Side-chain substitutions in an antibody Fv against lipoate--protein ligase

The target is lipoate--protein ligase from Candidatus Thorarchaeota, possibly a single domain of it: MELLKVRFMRESSYKIPDGKLVKVKLQVSVGQIENIKILGDFFLHPEEAIQNIEEALIGAPEDENIIETRISNTLAEMEASFIGATARDIAKTIMIAWEANDL

The starting Fv, numbered sequentially along each chain, is: VH: QITLKESGPTLVKPTQTLTLTCTFSGFSLSIMGVLVSWIRQPPGKALEWLASIFSSGNTLNNPSLKSRLTVTKDTSKNQVVLTMTNMDPVDTATYYCARFSFGVGRPYAFDIWGQGTLVTVSS VL: DIQMTQSPSSLSTSVGDRVTITCRASQDIYNELAWYQQKPGKAPKLLIYAASTLQSGVASRFSGSGSGTDFTFTISSLQPEDVATYFCQQTISLRATFGQGTKLEIK

Predicted complex (target, then binder):
Amino acid sequence: MELLKVRFMRESSYKIPDGKLVKVKLQVSVGQIENIKILGDFFLHPEEAIQNIEEALIGAPEDENIIETRISNTLAEMEASFIGATARDIAKTIMIAWEANDL
Amino acid sequence: QITLKESGPTLVKPTQTLTLTCTFSGFSLSIMGVLVSWIRQPPGKALEWLASIFSSGNTLNNPSLKSRLTVTKDTSKNQVVLTMTNMDPVDTATYYCARFSFGVGRPYAFDIWGQGTLVTVSS
Amino acid sequence: DIQMTQSPSSLSTSVGDRVTITCRASQDIYNELAWYQQKPGKAPKLLIYAASTLQSGVASRFSGSGSGTDFTFTISSLQPEDVATYFCQQTISLRATFGQGTKLEIK
């Protein structure tokens, strides 16, 4: 197993009240999302839609409402739904990661 | 230099299936940060988005035309193919393929367009 | 669908004049709006994205402003080469929708 080196990574975890854990790994450049991974113990149906959500967030500015809307639009487009989290919970977790110090 | 070019028939009869190919260079659909879309413009009218294809191969179709549209890609040939069934004279338009970019340092917009190809649907 | 309503539908003015075109979205799109120029027989060209950010290589006489639902596109001093149709497009959804266009002519 090869250790991957990441130059920096912003991370956050958010325990949704009466919900699931959401975790975000975020790389930001020039005020825009360069890379993102959305993790946690929530469910997404179909599961493959997570890739579309992560892709739709590339280039997003530091704006919780824009981020939430891109997630919600992608959910609708892929006929997907979260269980144990919402688009707003994910967007909030991303904003927390955005404010985190670089590792 | 980034380019896209549409190719296919310029005259189609009603009820026939239209197949258009977008051939592009200077970027790849094998990596994230771009997608390719088909957009049409009837003479003298507004642009209408038809469909998009992501690097993942996932597609997005205009709901008003969804049963008529199929979009596929061949990343090794740098091609995206639109198939549109049951053509009608109201489908007469210039058909464009365009790149939507969303990587860092790129606009979140259609930043590169093909020249377009006029498709006439007539008996 | 997010509807984009553009006005005026056509405009005739003189070289050197200030040109203003407006675009209204049917719902809040924040700043997720692009402006395109389309000359006769040509493909659209991106001028402005994120409501106000000028695309690389685009002349500084072009500008955009607005947020929410109301947006404005401005040419500060009209040049002969600016004769074209101008379109807005919301970019908050990948199900792209466009304004009907504004045809700009010189008197």

None of these binders has been made or assayed, so every structure and binding effect is a computed prediction.

1. The first mutant combines heavy-chain Asn58→Leu with light-chain Leu94→Asn, and predicted binding is about unchanged. In CDR-H2, leucine still rests against target Asn52 but cannot make the hydrogen bond that asparagine does. In CDR-L3, position 94 goes from grazing target Glu77 to lying against it and hydrogen-bonding through both backbone and side chain. Elsewhere, heavy-chain Met32 reaches target Ile58, and heavy-chain Tyr108 hydrogen-bonds to target Arg70. Gains and losses may cancel, and the starting design remains the running best.

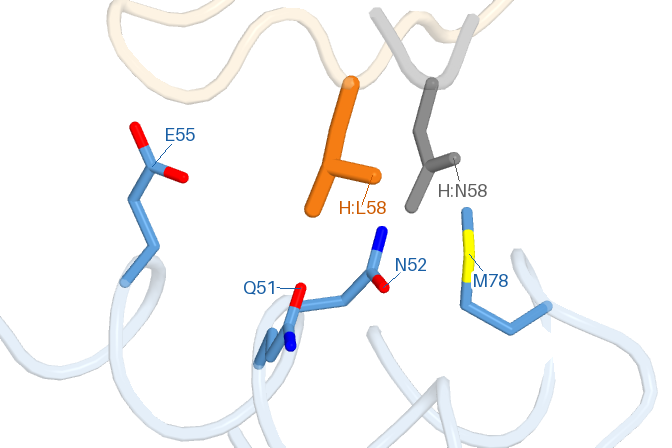
Heavy-chain Asn58→Leu, with the old side chain in gray, the new one in orange, and target Gln51, Asn52, Glu55 and Met78 in blue. Dashes in these pictures mark polar contacts in a single prediction; the text follows the consensus of the predictions, so the two can differ.

2. Heavy-chain Phe54→Thr is predicted to weaken binding. The CDR-H2 phenylalanine lies against Glu55 on a target helix, whereas the mutant cannot be placed reliably on the target. A short, polar threonine probably cannot cover the surface that the ring does. Phe54 stays.

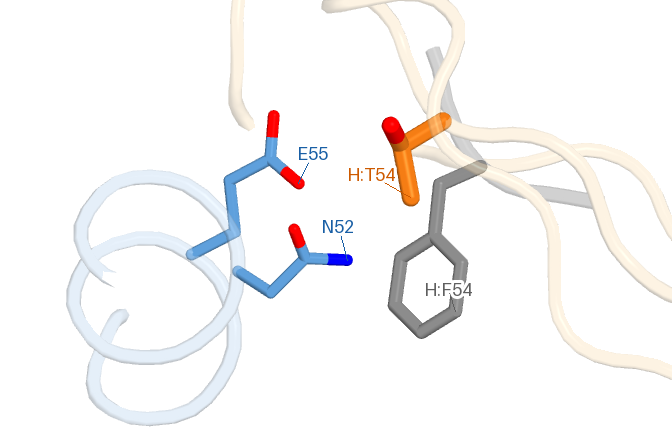
Heavy-chain Phe54→Thr beside target Asn52 and Glu55.

3. With light-chain Tyr30→Ser, the modelled interaction gets weaker. This CDR-L1 tyrosine leans on the helical target residues Asn65 and Ile66, and the serine version has no dependable binding geometry. Serine keeps a hydroxyl, which suggests that the ring's bulk and reach are what matter. The substitution is dropped.

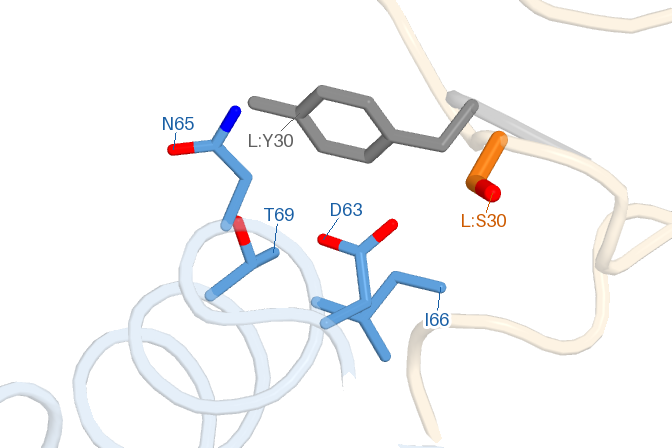
Light-chain Tyr30→Ser with target Asp63, Asn65, Ile66 and Thr69.

4. Light-chain Tyr30→Arg is expected to hurt. The tyrosine's contact with target Asn65 and Ile66 again gives way to an uncertain arrangement. Arginine is long, but also flexible and charged, so together with the serine result it points to a preference for a flat aromatic surface here. Tyr30 is retained.

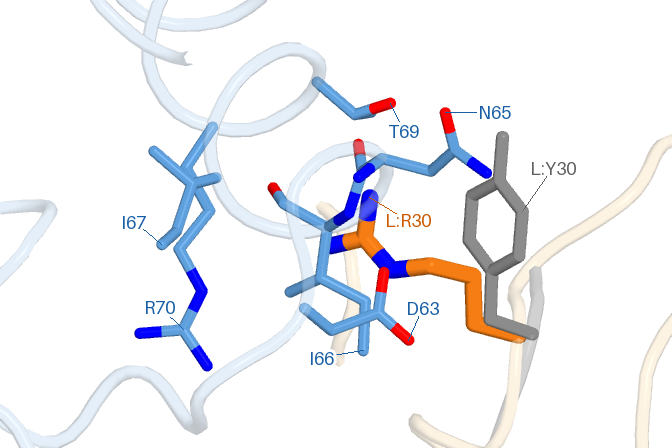
Light-chain Tyr30→Arg, laid onto the earlier design's pose, near target Asp63, Asn65, Ile66 and Arg70.

5. Pairing heavy-chain Ser56→Tyr with light-chain Tyr30→Arg is predicted to diminish binding. In the running best, Ser56 of CDR-H2 only brushes target Asn52 and Glu55, while Tyr30 covers target Asn65 and Ile66. The mutant's contacts are too uncertain to read. Since the arginine is unfavorable by itself, little can be concluded about tyrosine at 56, and neither is kept.

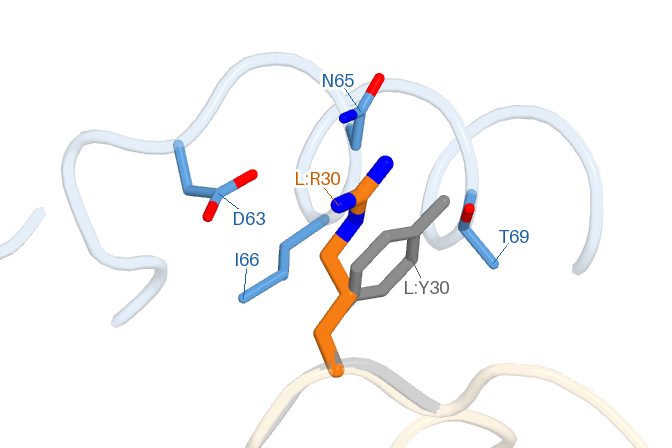
Light-chain Tyr30→Arg in the double mutant, laid onto the earlier design's pose, with target Asp63, Asn65, Ile66 and Thr69.

6. Heavy-chain Phe54→Leu makes the modelled interaction weaker. The ring that sits on target Glu55 is gone, and no trustworthy placement of the Fv emerges. As both leucine and threonine rank below phenylalanine, hydrophobicity alone seems insufficient, and the ring's size or flatness probably counts. The running best is unchanged.

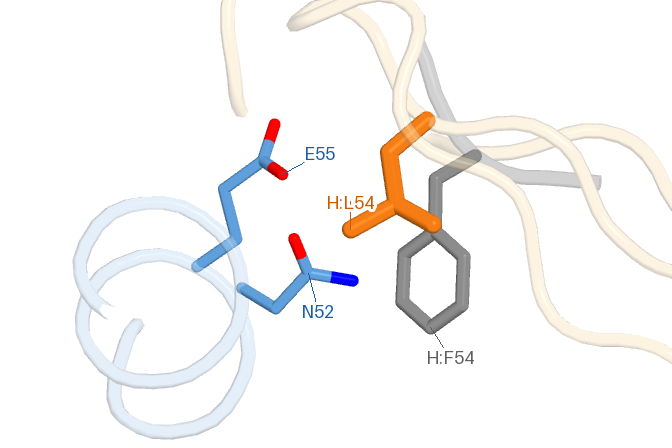
Heavy-chain Phe54→Leu next to target Asn52 and Glu55.

7. Heavy-chain Met32→Arg together with light-chain Leu94→Phe is predicted to strengthen binding. The CDR-H1 methionine simply touches target Glu55, whereas arginine forms a salt bridge with target Glu54 and a hydrogen bond to target Asn35, despite the like charge of target Lys37 nearby. At position 94, a marginal contact with target Glu77 becomes a backbone hydrogen bond, and the phenylalanine settles against target Ala56. Heavy-chain Tyr108 also gains a hydrogen bond to target Arg70. Charge pairing and added nonpolar contact could both contribute, but their shares cannot be separated. This mutant becomes the running best.

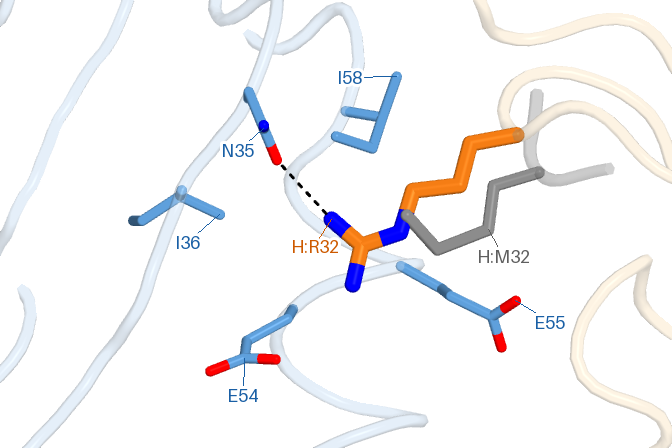
Heavy-chain Met32→Arg among target Asn35, Ile36, Glu54, Glu55 and Ile58.

8. The heavy-chain pair Phe102→Ile and Tyr108→Ser, both in CDR-H3, is expected to hurt. Isoleucine keeps the contact with target Ile58 but loses target Glu55, and serine gives up the tyrosine's packing and hydrogen bond with target Arg70. Backbone hydrogen bonds also vanish from heavy-chain Gly105 to target Gln32 and from light-chain Ile92 to target Asn73. New contacts from heavy-chain Arg32, Gly33 and Ser56 apparently do not compensate. Such scattered changes suggest a shift in how the Fv sits, attributable to neither substitution alone. Both are discarded.

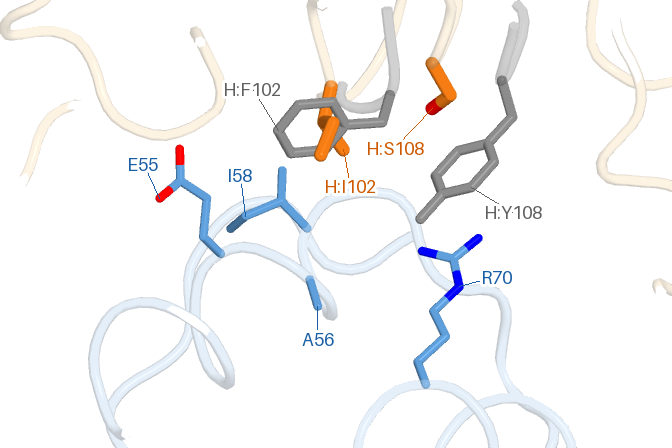
Heavy-chain Phe102→Ile and Tyr108→Ser with target Glu55, Ala56, Ile58 and Arg70.

9. Heavy-chain Leu60→Ile is predicted to boost binding. This CDR-H2 residue rests against target Glu77 before and after, so the contacts do not explain the gain. Branching closer to the backbone may give a better fit. Ile60 joins the running best.

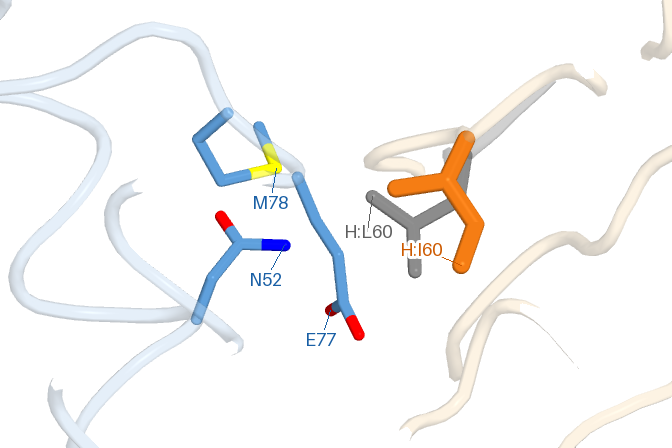
Heavy-chain Leu60→Ile near target Asn52, Glu77 and Met78.

10. On light-chain Phe94→Tyr, the modelled interaction gets much weaker. Tyrosine preserves the contact with target Ala56 and the backbone hydrogen bond to target Glu77, and adds a hydrogen bond to the backbone of target Glu55. Heavy-chain Arg32 and Ile60 gain contacts too, so the contacts offer no clear cause. One possibility is that burying the hydroxyl costs more than its hydrogen bond returns. Phe94 stays.

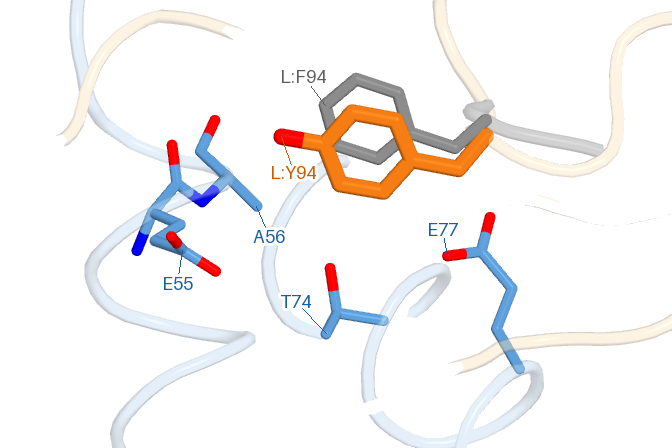
Light-chain Phe94→Tyr with target Glu55, Ala56, Thr74 and Glu77.

11. Heavy-chain Tyr108→Ala is expected to help. The tyrosine lies along target Arg70 and hydrogen-bonds to it and to the backbone of target Ala56, while alanine makes no lasting contact. Heavy-chain Ser56 gains a backbone hydrogen bond to target Glu55, although heavy-chain Phe102 leaves that residue and light-chain Ser93 and Arg95 lose contacts with target Asn73 and Ala76, respectively. These changes do not readily explain the gain. Alanine may let the loops settle more comfortably, a benefit that in mutant 8 could be absent with serine or masked by Ile102. Ala108 is carried forward.

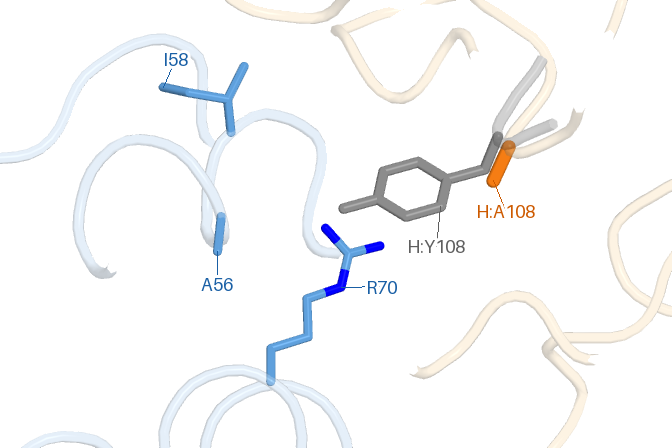
Heavy-chain Tyr108→Ala beside target Ala56, Ile58 and Arg70.

12. Light-chain Arg95→Asn is predicted to diminish binding. Both residues touch target Glu77 from CDR-L3, but the mutant loses the backbone hydrogen bond between heavy-chain Ser56 and target Glu55. Arginine's length and positive charge plausibly suit this acidic patch, even without a modelled salt bridge. Arg95 is kept.

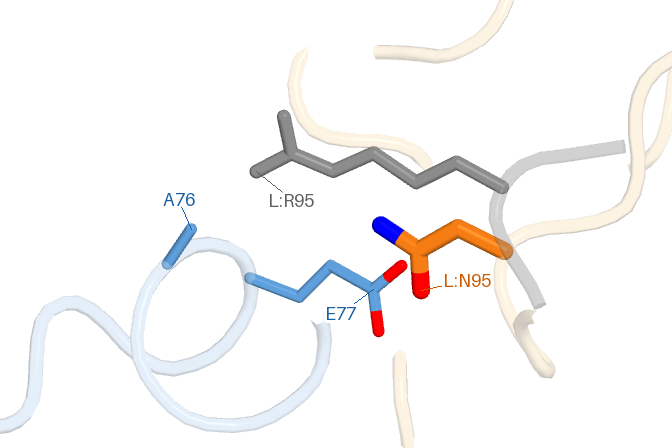
Light-chain Arg95→Asn next to target Ala76 and Glu77.

13. Light-chain Ile92→Asp is predicted to weaken binding severely. The CDR-L3 isoleucine sits against Thr69 on a target helix, with its backbone hydrogen-bonded to target Asn73. With aspartate, the Fv finds no well-defined position. A carboxylate is costly to strip of water and probably cannot replace this nonpolar packing. The running best stands.

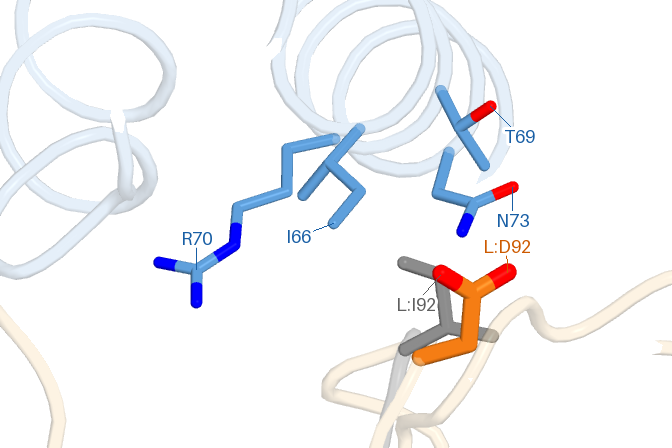
Light-chain Ile92→Asp, laid onto the earlier design's pose, with target Ile66, Thr69, Arg70 and Asn73.

14. Heavy-chain Gly103→Leu is expected to hurt greatly. The glycine only skims target Gln32, Ile58 and Gly59, yet the leucine mutant cannot be positioned with any certainty. There may be no room for a large side chain, or CDR-H3 may need a backbone shape that glycine adopts most easily. Gly103 remains.

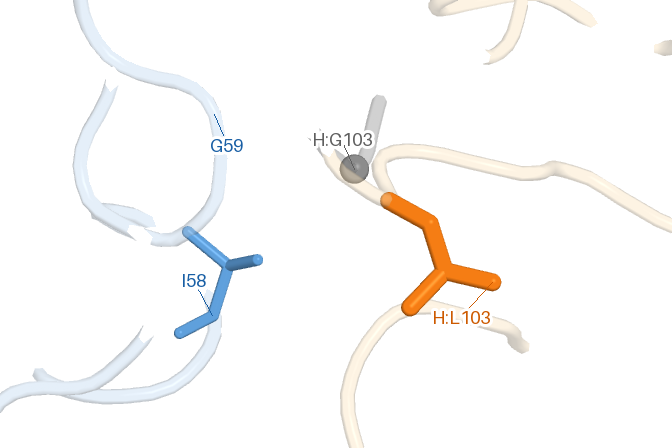
Heavy-chain Gly103→Leu near target Ile58 and Gly59.

15. Heavy-chain Phe102→Ser leaves the modelled interaction about as strong as before. Packing against target Ile58 is exchanged for a hydrogen bond to its backbone. Heavy-chain Ser56 loses its hydrogen bonds to target Glu55, while heavy-chain Gly33 bonds to that residue and heavy-chain Arg32 and light-chain Ser93 add contacts. The ring thus seems dispensable in this background, which cautions against reading mutant 8 as a simple loss of aromatic surface. The running best keeps Phe102.

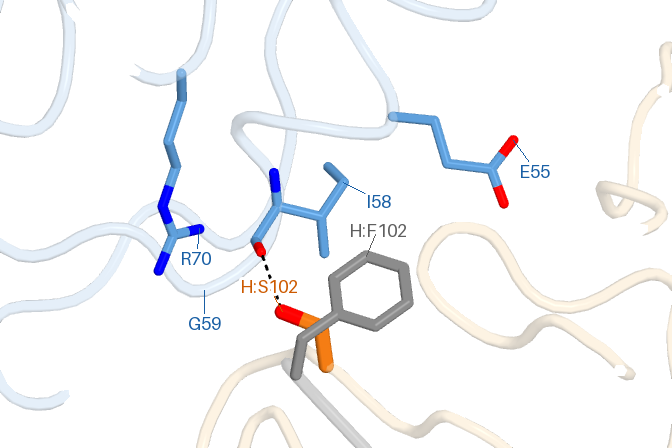
Heavy-chain Phe102→Ser with target Glu55, Ile58, Gly59 and Arg70.

The best design overall is mutant 11, carrying heavy-chain Met32→Arg, Leu60→Ile and Tyr108→Ala with light-chain Leu94→Phe. It is predicted to bind far better than the start, and its modelled interface is moderately confident.

Its sequence is: VH: QITLKESGPTLVKPTQTLTLTCTFSGFSLSIRGVLVSWIRQPPGKALEWLASIFSSGNTINNPSLKSRLTVTKDTSKNQVVLTMTNMDPVDTATYYCARFSFGVGRPAAFDIWGQGTLVTVSS VL: DIQMTQSPSSLSTSVGDRVTITCRASQDIYNELAWYQQKPGKAPKLLIYAASTLQSGVASRFSGSGSGTDFTFTISSLQPEDVATYFCQQTISFRATFGQGTKLEIK

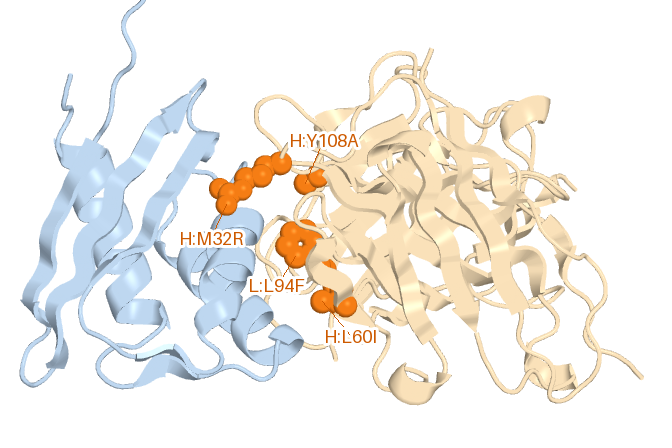
The final complex, with the target in pale blue, the binder in pale orange and the side chains that differ from the start as orange spheres.

Against this target, the predictions favor aromatic and branched nonpolar side chains laid on its helices: heavy-chain Phe54 on target Glu55, heavy-chain Ile60 on target Glu77, light-chain Tyr30 on target Asn65 and Ile66, and light-chain Ile92 on target Thr69. They also favor light-chain Arg95 beside target Glu77. Light-chain Phe94, on target Ala56, and heavy-chain Arg32 are favored as a pair, although in the final model the arginine rests on target Ile58 without its earlier salt bridge.

Hydrogen bonds complete the modelled interface, from heavy-chain Ser55 and Ser56 to target Glu55 and from heavy-chain Asn58 to target Asn52, while heavy-chain Val104 and Gly105 meet the strands around target Gln32. In that same CDR-H3 loop, the predictions prefer glycine at 103 and alanine at 108, and accept phenylalanine or serine at 102.

They disfavor replacing the rings at heavy-chain 54 or light-chain 30 and shortening light-chain Arg95 to asparagine. The largest predicted losses come from aspartate at light-chain 92, an added hydroxyl on light-chain Phe94 and the bulk of leucine at heavy-chain 103.